The target is a protein-tyrosine-phosphatase-like N-terminal domain-containing protein from Microbacterium.

Target sequence: MPHRTPEETVSIEEIAERLRPRFPEVPEETVRSVVEDSFDELHDAHVRDFVAVLVEKQAKKRLKAL

Starting antibody Fv, numbered sequentially along each chain: VH: QVQLVQSGAEVKKPGSSVKVSCKASGYTSSKYYLHWVRQAPGQGLEWMGIIYVKLGLDYYNQRFKGRVTITADESTSTAYMELSSLRSEDTAVYYCARDDSSGVTIAYWGQGTLVTVSS VL: DIVMTQTPLSLSVTPGQPASISCRSSQSLLRSNGDNSLHWYLQKPGQSPQLLIYKVSNRASGVPDRFSGSGSGTDFTLKISRVEAEDVGVYYCMQRLKAPITFGQGTKLEIK

Structure prediction before any mutation:
């Protein structure tokens, strides 16, 4: 299970909330899951800054491909 | 050891484009961030954008929106920065730069590529 | 954008004397884990920038211990306890807490 800081958890929630209205036909849980997966993909030891901006870009890309 | 070697200096006319290359050596993973930073003559450093090479995920300083494109070719360990619609104020040294292995901050810089835009 | 402001912009120092450079950010650079995303670079004449100090106070590999950094939040300082001839160049602070990455204007250090 990925370990997340409180700051990272808040970022995931904020990104999911921004993306929901752009993808109204995607279930809320799917939007959140895609954001979490995108965050986890970028959360290795080399990803310390820009996480919120890059996660949102990656999650949006994945949601568009649904 | 990480080393970044950039393509040579270029002289360009206003309105044209330039594509600068940055060849990386000394590492075996695509899990790193590469930046482009420029410096006009006698001036400070200006960050242009970033790419996470593994995913090809790029992000740009909005001051360059629509004019800069950063790409990477994993098979040749080479990244590129293309700047379009050149103007005289784009005359600068362009650096590629890479984060340290821990991703804390930029630790490795290329030698710089002078791009001169003049008629 | 987070604005980074350095003072002074130019500094002329007698060899062996101390030097101090201030960097202020328009927003706090403090992360929830207690780290500040503030780093210092030195650009020697005719060279590419090189990492000097990361996360406020950590010296990069090969950087002499006469260089030290301090500060937190919005106020940061780089100190050189005894300036030497090889220290000439332009010093930049840099933040990477938020995109776009921004640098201070630079402080040019010269020997007098």

Every structure and change in binding here is computed, not measured.

Is the predicted effect of light-chain K98F on affinity positive, negative, or null? Essentially null. Neither lysine nor phenylalanine makes a lasting target contact from this CDR-L3 position, so the ring apparently has nothing to grip. The parent sequence stays.

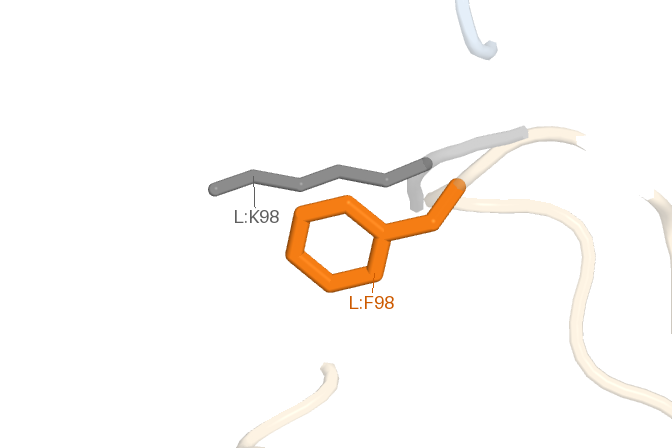
Light-chain K98F, old side chain gray and new orange, with no target residue (blue in close-ups) near enough to draw. Dashes in these pictures mark polar contacts in a single prediction; only those that persist from model to model count as bonds in the text.

Does heavy-chain L57W + light-chain R96V weaken binding? No, it greatly strengthens predicted binding, and this mutant becomes the parent sequence. In CDR-H2, Leu57 touches target Leu42 and Gln58; the broader tryptophan also covers Ser38, Glu41 and Leu54. Light-chain Val96 still rests against target Asp49 but gives up arginine's salt bridge. The pose shifts, adding a salt bridge from heavy-chain Lys54 to target Asp44 and removing light-chain Ser32's hydrogen bond to target Glu7. Wider packing plausibly helps, though the two substitutions are not separated here.

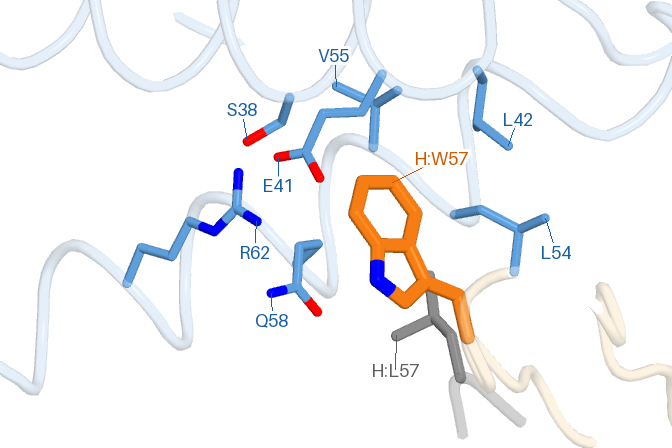
Heavy-chain L57W with target Ser38, Glu41, Leu42, Leu54 and Gln58.

I need a binder at least as good as the parent sequence. Does heavy-chain D99F + light-chain V96Y clear that bar? No, it is predicted to fall short. The new rings merely keep their predecessors' partners, target Val47 and Asp49 respectively. Meanwhile, heavy-chain Thr105 loses its hydrogen bond to target Asp49 and its contact with Phe50, perhaps because the added bulk disturbs CDR-H3.

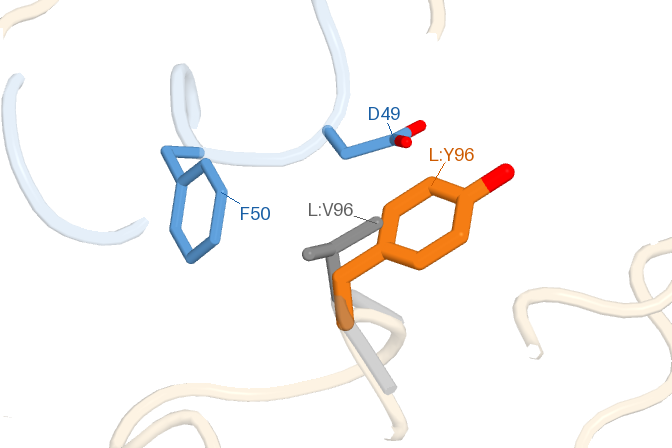
Light-chain V96Y with target Asp49 and Phe50.

Suppose heavy-chain Y52L + D58L + V104F were present. Would the antibody become a poorer binder? Yes, a far poorer one, by prediction. In the parent sequence, Tyr52 lies against target Leu42 and Ala45 and hydrogen-bonds to Asp44, Asp58 pairs with target Lys57, and Val104 grazes target Val47. Leucine side chains can supply neither polar interaction, but the mutant cannot be placed reliably on the target, so the cause is uncertain.

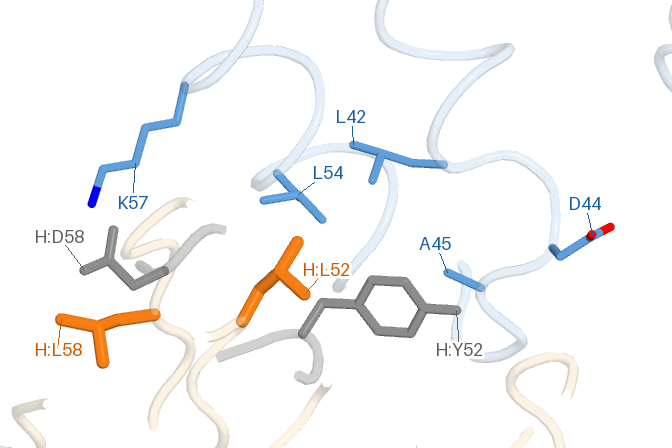
Heavy-chain Y52L + D58L with target Leu42, Asp44, Ala45 and Lys57.

In which direction does heavy-chain H35F + light-chain S32Q + light-chain S37T shift affinity? Upward; predicted affinity rises, making this the parent sequence. Phe35 in CDR-H1 meets target Phe50 just as histidine does, and its less polar ring may suit that neighbour better. In CDR-L1, position 32 still only brushes target Glu7, while Thr37 gains a faint contact with target Asp49. No single substitution can take the credit.

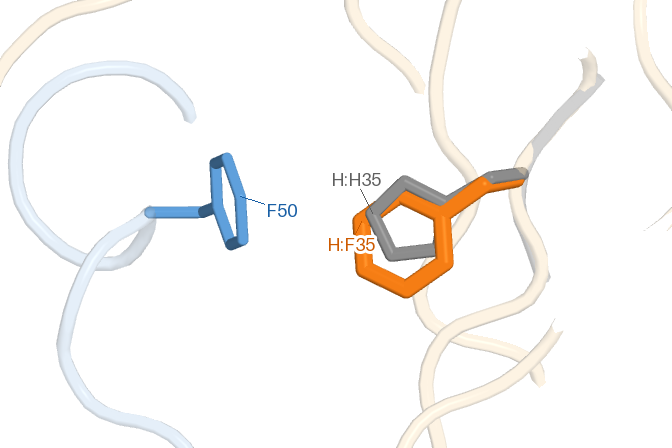
Heavy-chain H35F with target Phe50.

Is the effect of heavy-chain S30T + I50Y on affinity positive, negative, or null? Strongly negative in the prediction. Ser30 in CDR-H1 has no stable target partner, whereas Ile50 in CDR-H2 sits against target Phe50. Tyrosine may be too bulky there, although the mutant yields no trustworthy model of the complex in which to check.

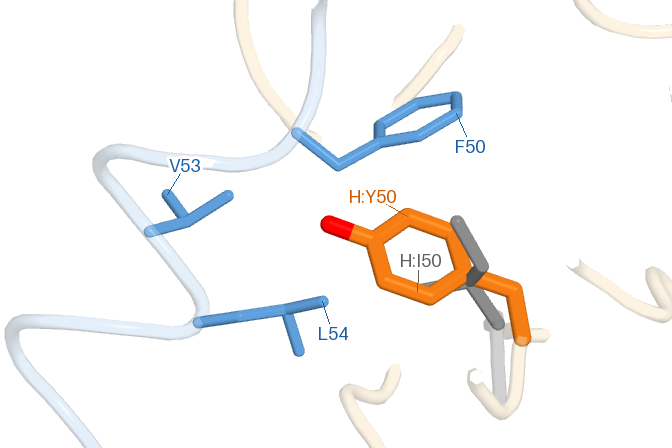
Heavy-chain I50Y with target Phe50, Val53 and Leu54.

Does heavy-chain Y33L + Y59M weaken binding? Yes, predicted binding falls sharply. Tyr33 in CDR-H1 spans target Ala45, Val47, Phe50 and Leu54 and hydrogen-bonds to the Val47 backbone. Leucine, smaller and lacking a hydroxyl, keeps only the packing against Val47 and Phe50. Met59 preserves tyrosine's contact with target Val53, so position 33 is the likelier cause, though it is not isolated.

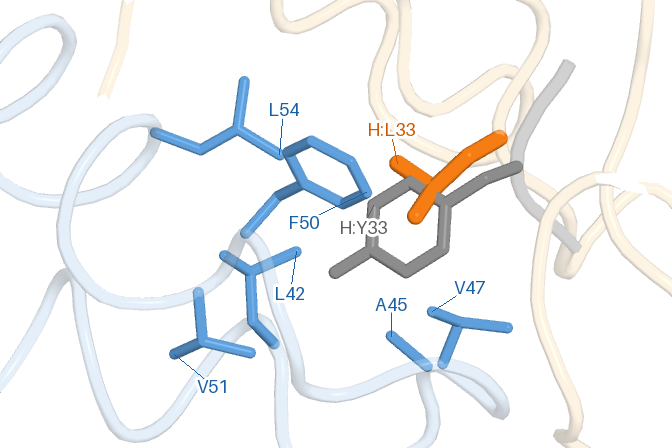
Heavy-chain Y33L with target Ala45, Val47, Phe50 and Leu54.

Does light-chain P100Q at least match the parent sequence? Yes, it is predicted to surpass it, and is carried forward. Proline at this CDR-L3 position makes no consistent contact, and glutamine only skims target Phe50. However, neighbouring light-chain Ala99 now settles against target Phe50 and Val53. Removing proline's backbone constraint may let the loop fit better, even as heavy-chain Thr105 loses its hydrogen bond to target Asp49.

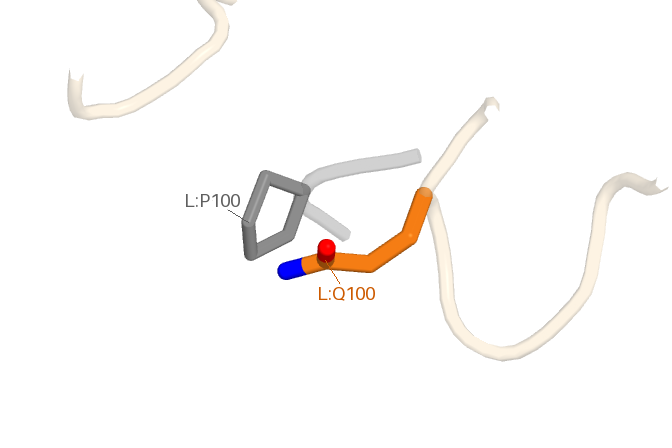
Light-chain P100Q, with no target residue near enough to draw.

Suppose the antibody carried heavy-chain I50T + Y52R + K54E. Would it bind more poorly? Yes, it is predicted to bind far more poorly. No dependable binding arrangement emerges, leaving only the old contacts as clues. Threonine offers target Phe50 and Leu54 less hydrophobic surface than Ile50, and arginine removes the ring beside target Leu42 and Ala45. Glutamate replaces Lys54's attraction to target Asp44 with likely repulsion.

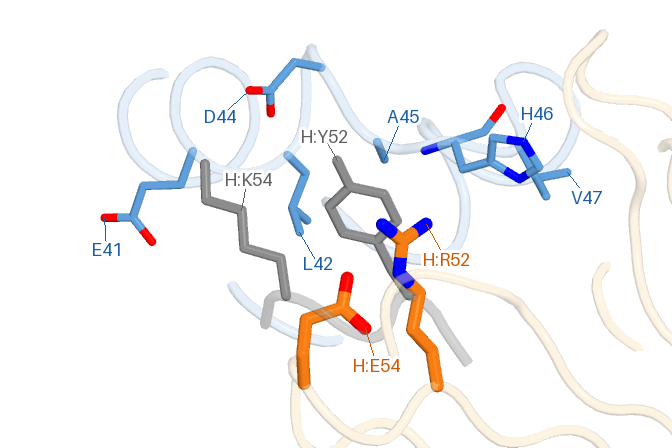
Heavy-chain Y52R + K54E with target Leu42, Asp44 and Ala45.

Which way does heavy-chain Y33T + Y52E + D58F move affinity? Downward; computed affinity drops. Thr33 retains only a glancing contact with target Val47. Glu52 reaches target Leu42 but loses Ala45 and the hydrogen bond to Asp44, and heavy-chain Lys54 loses its salt bridge too. Phe58 keeps the backbone hydrogen bond to target Lys57 but cannot pair with its charge. Any of these losses could contribute.

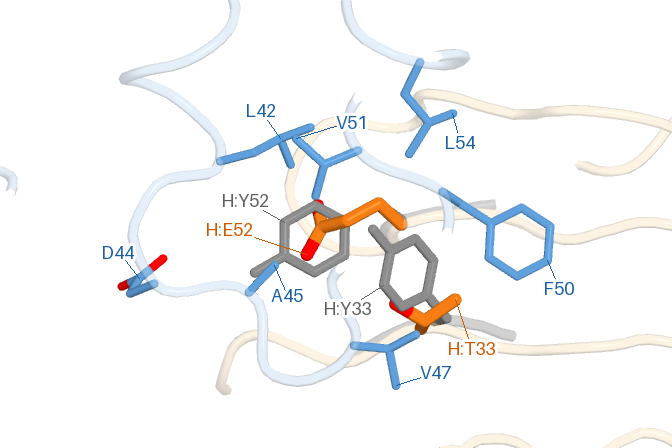
Heavy-chain Y33T + Y52E with target Leu42, Asp44, Ala45, Val47 and Phe50.

Is the expected effect of heavy-chain W57A on affinity positive, negative, or null? Negative. Alanine still touches target Leu54 but cannot reach Ser38, Glu41, Leu42 or Gln58. Made alone, this substitution shows that the tryptophan contributes in the model, probably by covering that helical surface with its broad ring system.

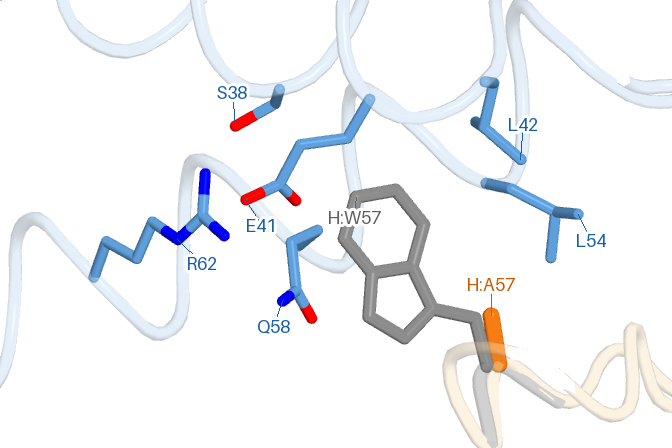
Heavy-chain W57A with target Ser38, Glu41, Leu42, Leu54 and Gln58.

Does heavy-chain Y52R alone weaken binding? Yes, it is predicted to. Arginine keeps the contacts with target Leu42 and Ala45 and turns the hydrogen bond to Asp44 into a salt bridge. Yet heavy-chain Lys54 loses its own bridge to that aspartate, so one charge pair seems merely to replace another. Heavy-chain Tyr33 and Ile50 also part from target Phe50 and Leu54, respectively.

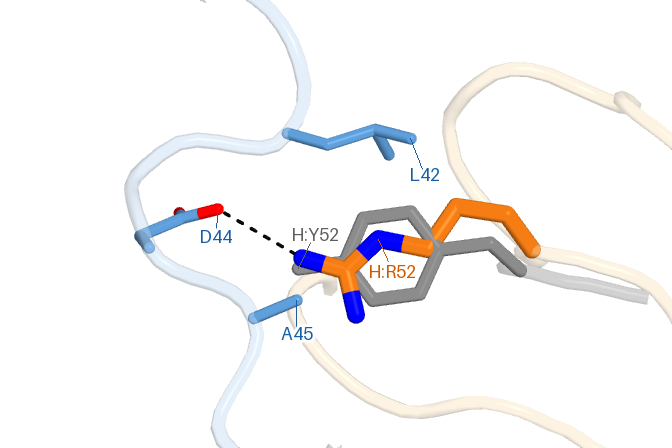
Heavy-chain Y52R with target Leu42, Asp44 and Ala45.

With the parent sequence as the bar, does heavy-chain K54R measure up? Yes, it roughly matches it in predicted binding, without replacing it. Arginine preserves the packing and salt bridge with target Asp44, suggesting that either positive side chain serves. An added hydrogen bond to the backbone of target Glu41 brings no clear net gain, and heavy-chain Thr105 slips away from target Phe50.

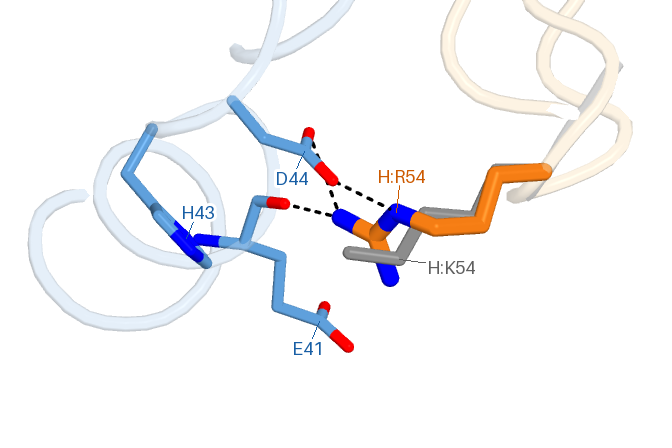
Heavy-chain K54R with target Glu41, His43 and Asp44.

Suppose heavy-chain D58L + Y59V were present. Would the mutant be a poorer binder? Yes, a much poorer one, as modelled. Leu58 loses both the salt bridge and the backbone hydrogen bond to target Lys57, and only grazes it and target Leu54. Val59 keeps target Val53 and adds Leu54 and Lys57. The lost polar interactions are a plausible cause, but either substitution could be responsible.

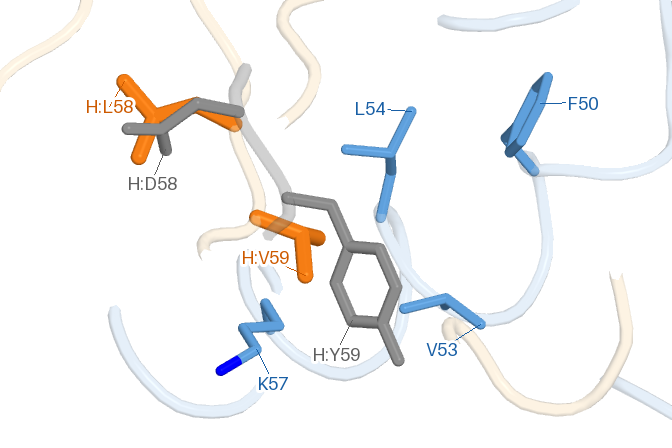
Heavy-chain D58L + Y59V with target Val53, Leu54 and Lys57.

In which direction does heavy-chain F35H + W57L + S101P shift affinity? Steeply downward, the prediction says. His35 still meets target Phe50, while Leu57 holds target Leu42, Leu54 and Gln58 but loses Ser38 and Glu41. In CDR-H3, Pro101 trades serine's packing against target His46 for a backbone hydrogen bond. Undoing two earlier substitutions may explain the drop, but the proline's share is unknown.

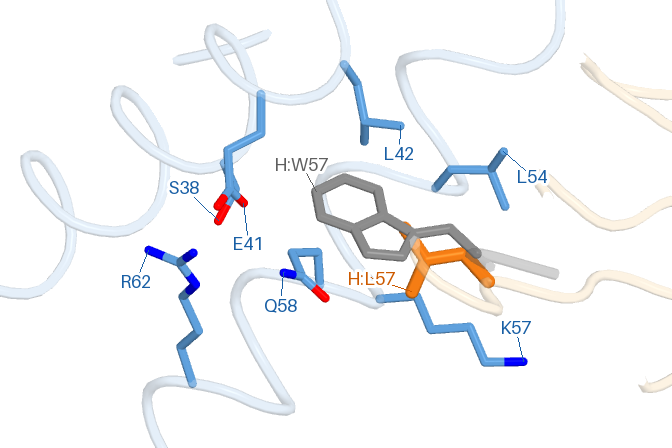
Heavy-chain W57L with target Ser38, Glu41, Leu42, Leu54 and Gln58.

Is the effect of heavy-chain I50M on affinity positive, negative, or null? About null by computation, so the parent sequence stays. Methionine lies against target Phe50 and Leu54 just as isoleucine does, suggesting that a similarly sized hydrophobic side chain can do the same job.

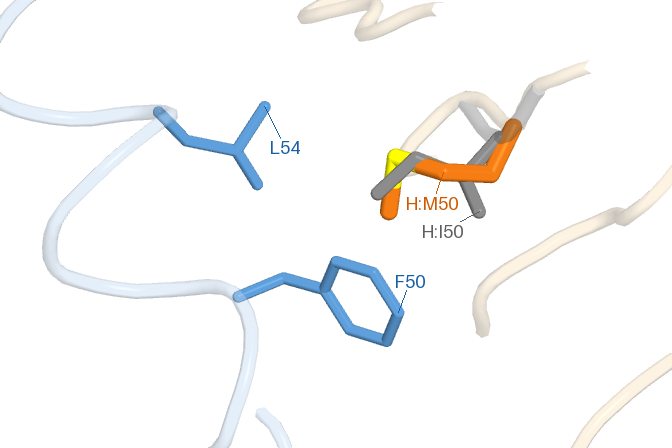
Heavy-chain I50M with target Phe50 and Leu54.

The best design overall carries heavy-chain H35F + L57W and light-chain S32Q + S37T + R96V + P100Q. Its interface is modelled with confidence, and it is predicted to bind far better than the starting antibody.

Final sequence: VH: QVQLVQSGAEVKKPGSSVKVSCKASGYTSSKYYLFWVRQAPGQGLEWMGIIYVKLGWDYYNQRFKGRVTITADESTSTAYMELSSLRSEDTAVYYCARDDSSGVTIAYWGQGTLVTVSS VL: DIVMTQTPLSLSVTPGQPASISCRSSQSLLRQNGDNTLHWYLQKPGQSPQLLIYKVSNRASGVPDRFSGSGSGTDFTLKISRVEAEDVGVYYCMQVLKAQITFGQGTKLEIK

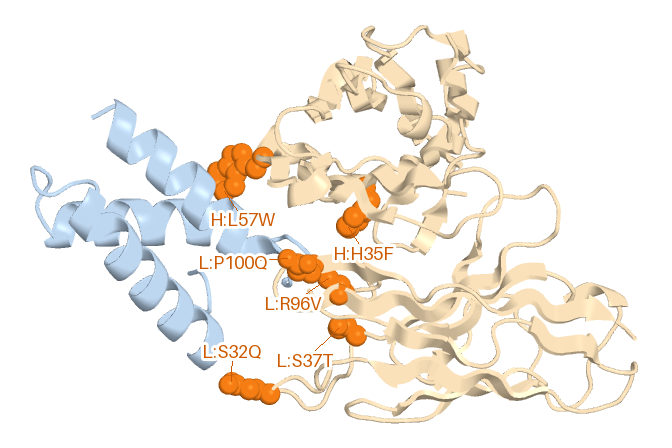
The final complex, target pale blue and antibody pale orange, with side chains that differ from the start as orange spheres.

The predictions favor hydrophobic cover for target Phe50, Val53 and Leu54, supplied by heavy-chain Tyr33, Phe35, Trp47, Tyr59 and isoleucine or methionine at 50, together with light-chain Val96, Ala99 and Ile101. Glutamine is preferred to proline at light-chain 100. Around target Leu42, they favor large aromatics: heavy-chain Trp57 for its reach, and Tyr52, which also hydrogen-bonds to target Asp44. Complementary charges complete the interface, with lysine or arginine at heavy-chain 54 facing target Asp44, heavy-chain Asp58 facing target Lys57, and light-chain Arg31 facing target Asp49.

On the heavy chain, the predictions argue directly against alanine at 57 and arginine at 52. Less certainly, because the evidence comes from combined substitutions, they discourage shrinking Tyr33, putting tyrosine or threonine at 50, reversing the charge at 54, and making position 58 hydrophobic.